# Editing a minibinder against a calcineurin-like phosphoesterase

The target is a calcineurin-like phosphoesterase domain-containing protein, possibly just one domain of it: MMRIAAVGDIHLGTDSAGTFAPVVRGLAGCADVLLLAGDLTQHGLPAEADVVAAEVAGAPLPVIAVLGNHDYHSNAESEITAILTAAGVTVLEGTGTVVDVDGARLGIAGVKGFGGGFAGASGSDFGEPLMKAFVRHTKEVATRLRNALEALDCDTRVALTHYAPIPDTLIGERAEIYPFLGSYHLAEALDAGGAVLALHGHAHAGSERGSTAGGVPVRNVARPVIGKPCALYAVGSGAPAEGARTPAPSPAPAVDLAAPTAS

The starting binder has 74 residues: MSEKEKYNDPEYMMEQFQSTMMELLKYKLKEAGKNPEKREKILEEFFKFLESIGVYDEEFFKRLERTVEKFNKQ

Backbone model:
């Protein structure tokens, strides 16, 4: 059994020193990996990424992230990635990584993601050339996630995105913006790629829990949704594989663990 | 203002739309390659679309322009 700490949308600014580091240090012996589900910075500035890097420096466990739309805001995402990577964070974008947990191999594949919408409320004819590009980009991002999941050489596959793969975790947001919060193509990638858990952020007014049509648990770990510094989940060997397409009515593959209240 | 009220603010909702449009712009600019004439046509396409739906945020239009300028300097 492998333990995953996760949070998205921490939105650190230049004034955020000391606000996240205690959470990271407190994970020693409590989790095997920390997943950051995008929007690590408030405005996508390299100076804000310097704060993020300092807050995770010396982490007692691997830190793996995707970027979010705020991290892209100032067109410095390449520099932000370099800053985080130099601090030991694995930043995923159409790629994956494998963490060894006592001989069990946990695979994480990630993309930032993109919008596109959900069944019955996806896509419309707003400017034919832009609609074609919008739909094409949506599909390309999801294909990159699927390919990254399929390429993992591991025992257990987990997906990390910023954008939402299902609408259940958007309940609480205004329906008019769902096409800008995620797309069902991400859920298709999860099911086809064999993910056993998917974690995302972005939807700050949304809900924590849902599942794909293929039975993959999806958790919205945006900081405002979980209402605590991070959430804890468990995955791994011994999960019932036969008939596993239906959601388990009882123990989620994740377990909420106590975390310090930030102040 | 509560955290929930902050995220239901009309400015928050407009931010999500603008973030999506900015990423779509970058996607189309990468497709155009190093061709300033195609990139300028893409920018005009975005302005035409935004005007057609009643969006005329001057700061956002400047962000679109600066993004195209940055790509042209590559």
């Amino acid at each position: 059994m492998m333990r995953i700490a996760a949070v998205g949308d921490i939105h650190l600014g230049t004034d955020s020193a000391g606000t996240f580091a205690p959470v990271v240090r407190g994970l020693a012996g409590c989790a095997d990996v920390l997943l950051l589900a995008g929007d690590l910075t408030q405005h996508g500035l390299p100076a804000e990424a310097d704060v993020v890097a300092a807050e995770v420096a010396g982490a007692p466990l691997p830190v793996i992230a995707v970027l979010g739309n705020h991290d892209y805001h100032s067109n410095a995402e390449s520099e932000i990635t370099a800053i985080l990577t130099a601090a030991g964070v694995t930043v995923l974008e159409g790629t994956g990584t494998v963490v060894d947990v006592d001989g069990a191999r946990l695979g994480i594949a990630g993309v930032k993601g993109f919008g596109g919408g959900f069944a019955g409320a996806s896509g419309s004819d707003f400017g034919e050339p832009l609609m074609k590009a919008f739909v094409r980009h949506t599909k390309e991002v999801a294909t990159r996630l699927r390919n990254a999941l399929e390429a993992l050489d591991c025992d257990t596959r987990v997906a990390l995105t910023h954008y939402a793969p299902i609408p259940d975790t958007l309940i609480g947001e205004r329906a008019e913006i769902y096409p800008f919060l995620g797309s069902y193509h991400l859920a298709e990638a999860l099911d086809a790629g064999g993910a056993v858990l998917a974690l995302h952020g972005h939807a700050h007014a949304g809900s924590e829990r849902g599942s794909t049509a293929g039975g993959v648990p999806v958790r919205n770990v945006a900081r405002p949704v979980i209402g605590k510094p991070c959430a804890l989940y468990a995955v791994g060997s011994g999960a019932p594989a036969e008939g596993a397409r239906t959601p388990a009515p009882s123990p989620a593959p994740a377990v909420d663990l106590a975390a310090p209240t930030a102040s | 203002m509560s955290e929930k009220e902050k995220y239901n603010d009309p400015e928050y909702m407009m931010e999500q739309f603008q973030s999506t449009m900015m990423e779509l712009l970058k996607y189309k600019l990468k497709e155009a390659g190093k061709n300033p004439e195609k990139r300028e046509k893409i920018l005009e396409e975005f302005f035409k679309f935004l005007e057609s739906i009643g969006v005329y945020d001057e700061e956002f239009f400047k962000r679109l322009e600066r993004t195209v300028e940055k790509f042209n300097k590559q």

All structures and effects here are computed, not measured.

The site is mostly helical, combining nonpolar target residues (F114, L130, A133, F134, F180) with polar ones (N69, H70, H73, N75, K112, R136). The binder's first helix runs across it, the second meets target L130, and the third reaches target H73 and N75. Each step edits the parent sequence, the best design so far.

## Step 1: E45→K

Q: Is E45→K predicted to make this a weaker binder?

A: Yes, much weaker. Binder E45, in helix 2, rests against target L130, while the lysine variant cannot be placed reliably. Charge reversal may be responsible, though a contact with uncharged leucine does not explain it.

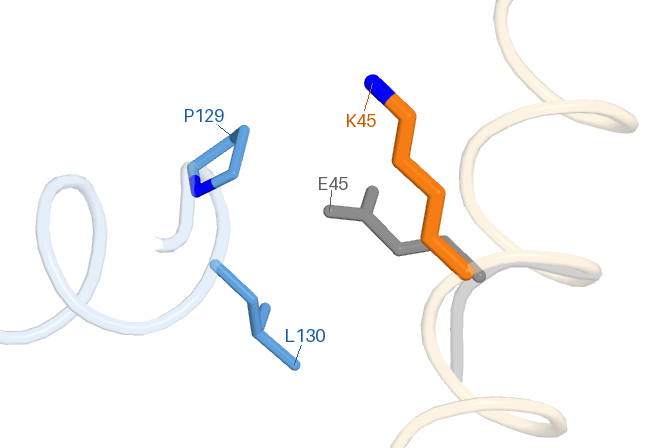
E45→K near target P129 and L130, with the old side chain gray, the new one orange and target residues blue. Each close-up shows one of several predicted models, with close polar atoms joined by dashes; a bond that most other predictions lack is treated as absent in the text.

## Step 2: Y7→G/E23→K

Q: Would Y7→G/E23→K strengthen the modelled grip?

A: No, it weakens it greatly, leaving no trustworthy pose. Binder loop residue Y7 lies against target H204 and P224. E23, in helix 1, forms a salt bridge with target K112, hydrogen-bonds to H137 and touches F114. Lysine could repel K112, but glycine also removes an aromatic ring, so either edit may matter.

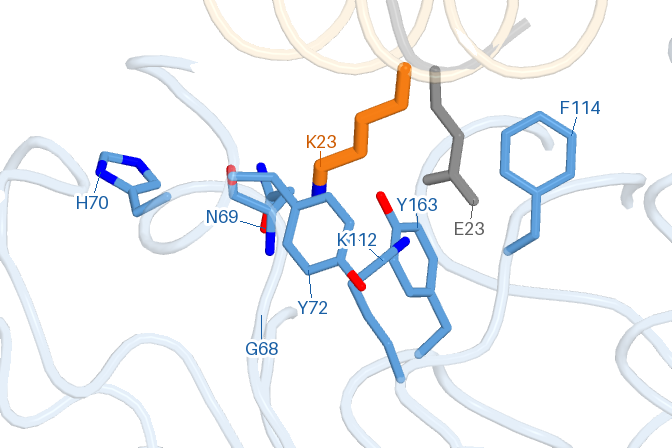
E23→K, laid onto the earlier pose, near target Y72, K112 and F114.

## Step 3: E23→G/E45→N/F49→L

Q: Does E23→G/E45→N/F49→L improve the predicted fit?

A: No, computed binding worsens sharply, and the placement is uncertain. Glycine cannot pair with target K112 and tends to destabilize helices. The other edits alter two helix 2 residues that meet target L130, so the causes cannot be separated.

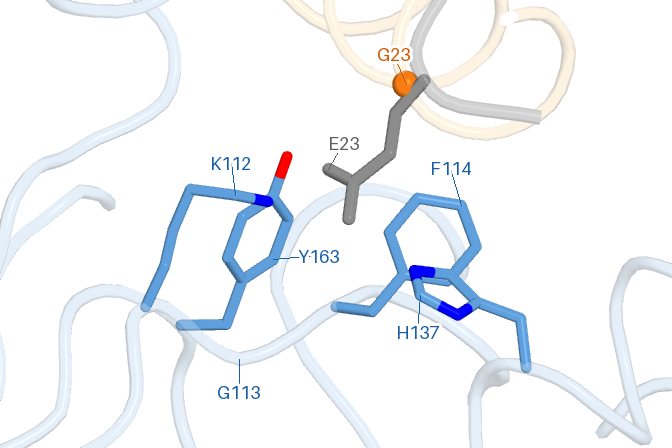
E23→G near target K112, F114 and H137.

## Step 4: S19→T

Q: How does S19→T stack up against the parent sequence on predicted binding?

A: Behind it. Binder S19, in helix 1, touches and hydrogen-bonds to target N69. Threonine keeps a hydroxyl, yet yields no dependable pose. Branching so near the backbone may suit this helical position poorly.

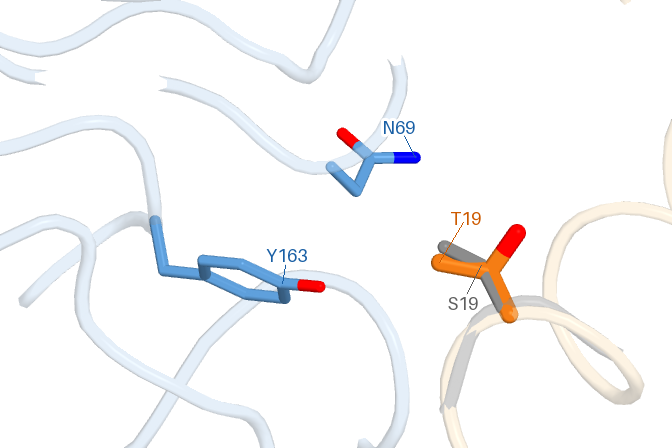
S19→T near target N69 and Y163.

## Step 5: E23→A/P36→L/F49→L

Q: Is E23→A/P36→L/F49→L expected to bind more strongly than the parent sequence?

A: No, far more weakly, with its position unresolved. Alanine suits a helix but cannot form the salt bridge to target K112, a plausible cause. However, binder F49 also loses its ring beside target L130, and P36, without a steady target contact, could affect the shape of helix 2.

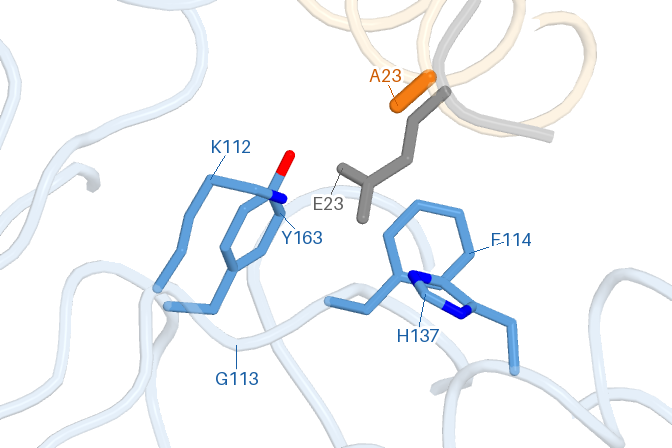
E23→A near target K112, F114 and H137.

## Step 6: Y12→M/E31→D/E45→R

Q: Does Y12→M/E31→D/E45→R weaken predicted binding?

A: Yes, greatly, and no reliable complex emerges. In binder helix 1, Y12 grazes target E173, H202 and H204, while E31 pairs with target R136, which a shorter aspartate might miss. Arginine repeats the charge reversal of step 1, a suspect that is not isolated here.

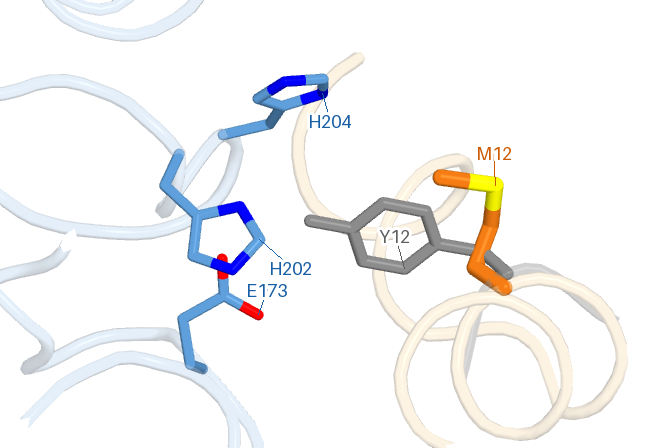
Y12→M near target E173, H202 and H204.

## Step 7: S19→D

Q: Would S19→D tighten the modelled grip?

A: Yes, it strengthens predicted binding. Serine engages target N69, whereas aspartate touches and hydrogen-bonds to both N69 and H73. Its carboxylate offers two acceptors, which seems to outweigh losing the hydrogen bonds from binder K26 to the target Y72 backbone and from binder R63 to target H73. The edit is carried forward.

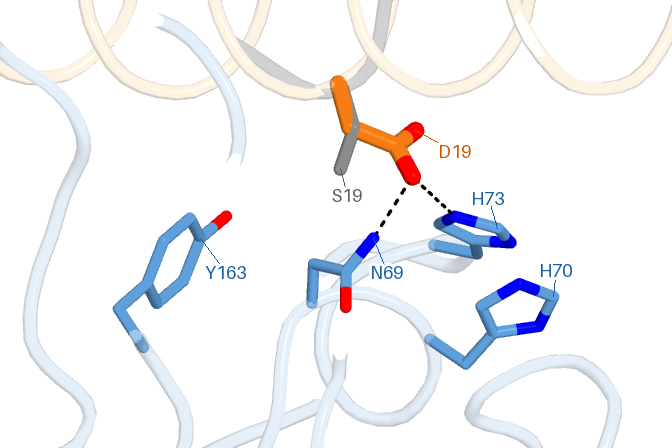
S19→D near target N69, H70 and H73.

## Step 8: L24→R

Q: Does L24→R improve complementarity in the model?

A: No, predicted binding falls steeply. Binder L24, in helix 1, nestles against target A133 and F134, while the arginine variant has no convincing pose. This nonpolar patch probably cannot accommodate a long, charged side chain, particularly with target R136 nearby.

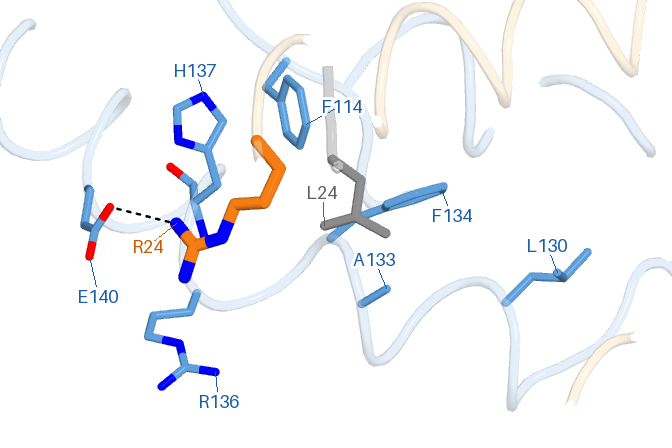
L24→R near target A133, F134 and R136.

## Step 9: M21→V/K26→R

Q: Where does M21→V/K26→R stand against the parent sequence on computed binding?

A: Ahead of it. Both edits lie in helix 1, and position 21 has no steady target contact before or after. Binder 26 trades a hydrogen bond to target N75 and a salt bridge to E77 for packing on Y72, which may suit arginine's flat tip. Binder Q16 also gains contact with target F180. Neither edit can claim sole credit, and both are kept.

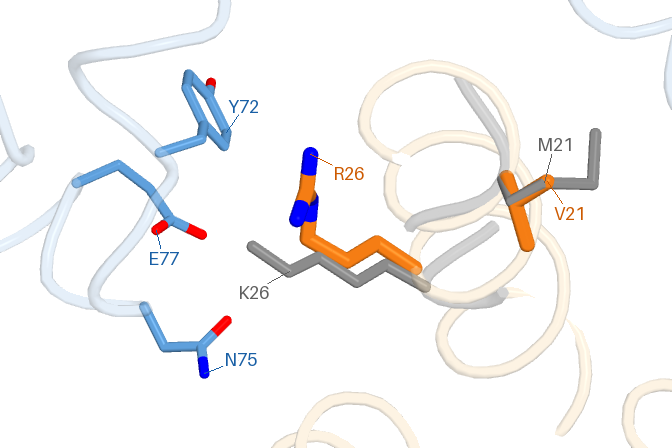
K26→R and M21→V, with target Y72, N75 and E77.

## Step 10: E23→L/Y27→F/F49→R

Q: Is E23→L/Y27→F/F49→R a stronger predicted binder than the parent sequence?

A: No, a far weaker one, of uncertain placement. Leucine removes the charge facing target K112. Phenylalanine lacks the hydroxyl of binder Y27, a helix 1 residue that hydrogen-bonds to target R136 and E140. Arginine puts a charge beside target L130. Any of these could contribute.

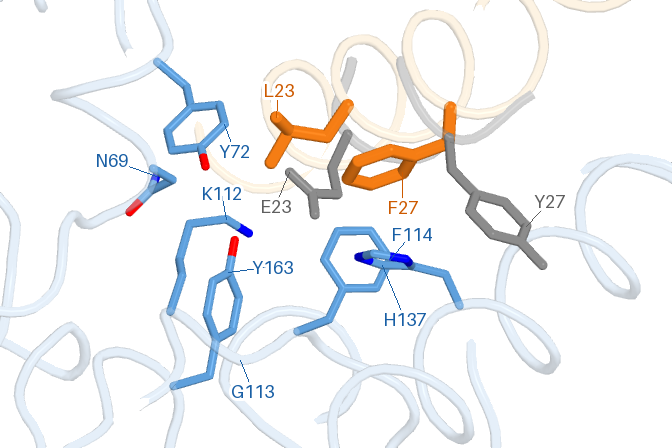
E23→L and Y27→F, with target K112, F114 and H137.

## Step 11: P10→E/T20→V/E23→D

Q: Does P10→E/T20→V/E23→D make this a weaker binder in the model?

A: No, a stronger one. Binder D23 keeps the salt bridge to target K112 and the F114 contact, but lets go of H137. V20 replaces threonine's hydroxyl with a methyl, plausibly suiting target F114 and F180, though contact with F134 disappears. Position 10 has no steady target contact either way, but losing proline might adjust the start of helix 1.

Elsewhere, binder D9 gains a salt bridge to target R174, R26 hydrogen-bonds to target N75, and Q16 leaves target F180. All three edits go forward, their separate effects unknown.

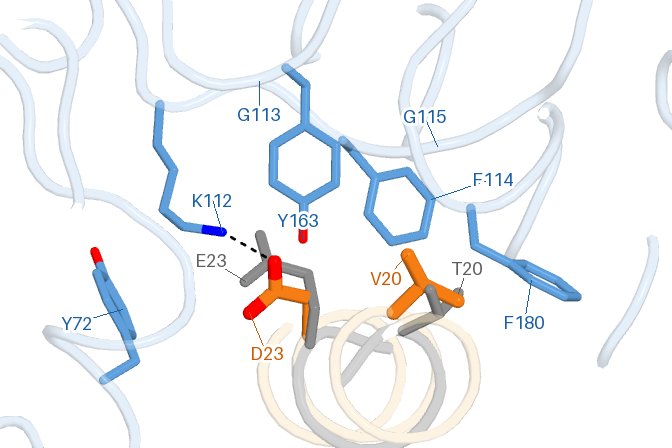
E23→D and T20→V near target K112, F114 and F180.

## Step 12: F46→L

Q: Would F46→L strengthen the predicted grip?

A: No, it stays roughly where it was. Both side chains pack against target L130 from helix 2, suggesting that this contact needs no aromatic ring. The parent sequence stays.

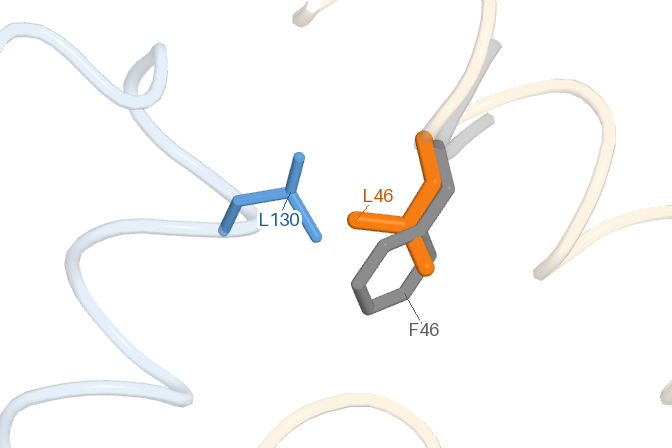
F46→L beside target L130.

## Step 13: Y7→T/D9→S

Q: Does Y7→T/D9→S improve the modelled fit?

A: No, predicted binding is essentially unchanged. Binder Y7 no longer has a steady target contact in the parent sequence, while T7 touches target A205. S9 gives up the salt bridge to target R174, and binder E3 gains packing and a hydrogen bond with target H204. These changes may offset each other, and neither edit is kept.

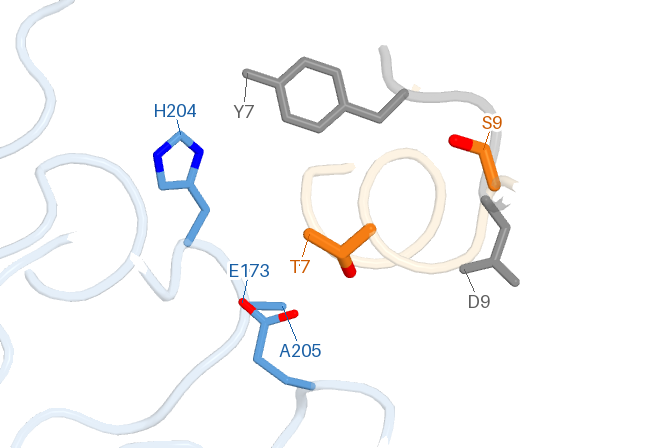
Y7→T and D9→S near target E173, H204 and A205, with the old binder laid onto the new pose.

## Step 14: E15→L/Q16→A

Q: How does E15→L/Q16→A compare with the parent sequence on predicted binding?

A: It falls behind. In helix 1, binder E15 hydrogen-bonds to target H70 and packs on H70 and H73, while Q16 hydrogen-bonds to target H202 and packs on L181. Leucine makes no steady contact, alanine only brushes target F180, and binder D9 loses its salt bridge. These histidines appear to favor polar partners, though the edits are not tested separately.

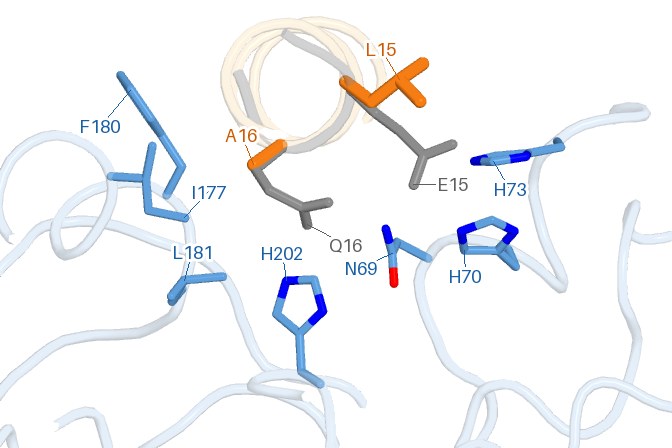
Q16→A and E15→L near target H70, H73, L181 and H202.

## Step 15: K6→E/R66→I

Q: Is K6→E/R66→I computed to bind more strongly than the parent sequence?

A: No, about equally. Binder loop position 6 has no steady target contact with either charge. In helix 3, R66 has none either, and isoleucine only skims target N75. Both positions seem peripheral, and the edits are dropped.

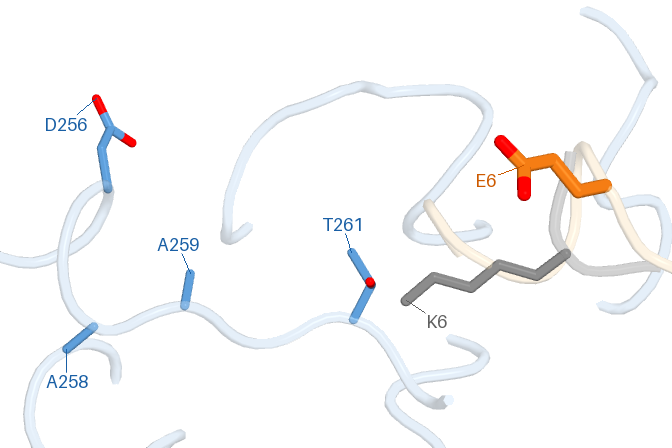
K6→E with target D256, A258, A259 and T261.

## Step 16: N8→L

Q: Does N8→L weaken predicted binding?

A: No, it is about the same. Binder loop residue N8 has no steady target contact, and leucine merely grazes target G172, E173, R174 and A205, probably burying too little surface to matter. The parent sequence is retained.

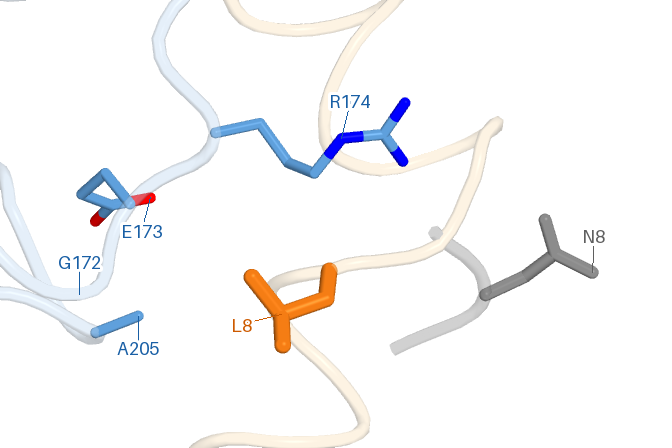
N8→L near target G172, E173, R174 and A205, with the old binder laid onto the new pose.

## Step 17: N8→L/V20→T/F49→L

Q: Would N8→L/V20→T/F49→L strengthen the computed grip?

A: No, it weakens it. Binder L8 has no steady contact, T20 still meets target F114 and F180, and L49 still meets target L130. Binder D9 loses its salt bridge to target R174. Since N8→L alone is neutral, suspicion falls on the hydroxyl at 20 or the smaller side chain at 49, but the contacts do not settle it.

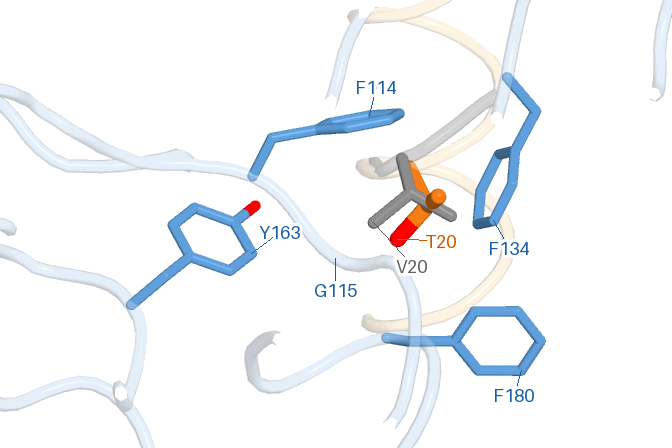
V20→T near target F114, F134 and F180.

## Step 18: E3→F/R63→Y

Q: Does E3→F/R63→Y improve predicted complementarity?

A: No, modelled binding stays about level. Binder loop position 3 goes from no steady contact to packing on target H204 and P224. In helix 3, R63 only grazes target H73, whereas tyrosine packs on it and hydrogen-bonds to the backbone of target Y72 and H73. Why these added contacts bring no gain is unclear, and the edits are not kept.

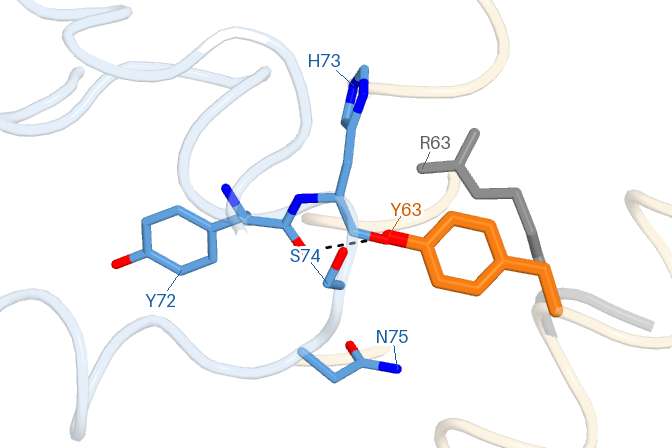
R63→Y near target Y72, H73 and N75.

## What this target wants

The best design comes from step 11 and carries P10→E/S19→D/T20→V/M21→V/E23→D/K26→R. Its predicted binding is far better than the start's, and its interface is modelled with confidence.

Final sequence: MSEKEKYNDEEYMMEQFQDVVMDLLRYKLKEAGKNPEKREKILEEFFKFLESIGVYDEEFFKRLERTVEKFNKQ

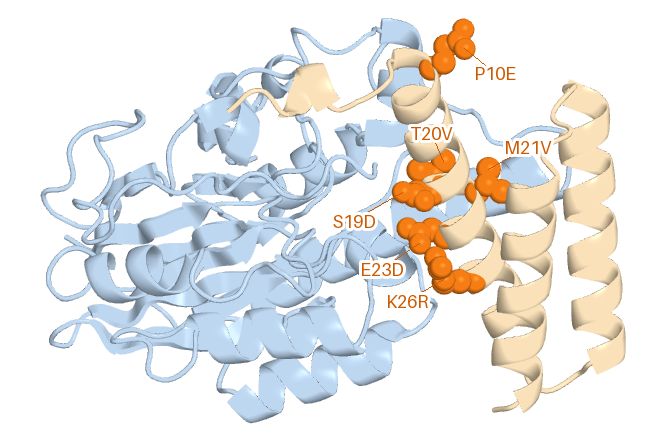
The final complex, with the target pale blue, the binder pale orange and side chains that differ from the start as orange spheres.

The predictions favor an interface carried mainly by binder helix 1. Aspartate at 19, bridging target N69 and H73, is the only improvement traced to one edit. An acid at 23 facing target K112 also appears valuable, since every variant without one fares far worse, although each carries other edits. Polar E15 and Q16 suit target H70 and H202, while R26, adopted alongside V21, meets target Y72 and N75.

The nonpolar surface appears to want nonpolar partners: binder V20 against target F114 and F180, L24 against A133 and F134, and F46 and F49 against L130, with leucine tolerated at 46.

The models argue against arginine at binder 24, lysine at 45, threonine at 19, and removing the polar groups at 15 and 16 together. Extra contacts from the binder's opening loop or helix 3 bring no clear predicted gain in the variants tried.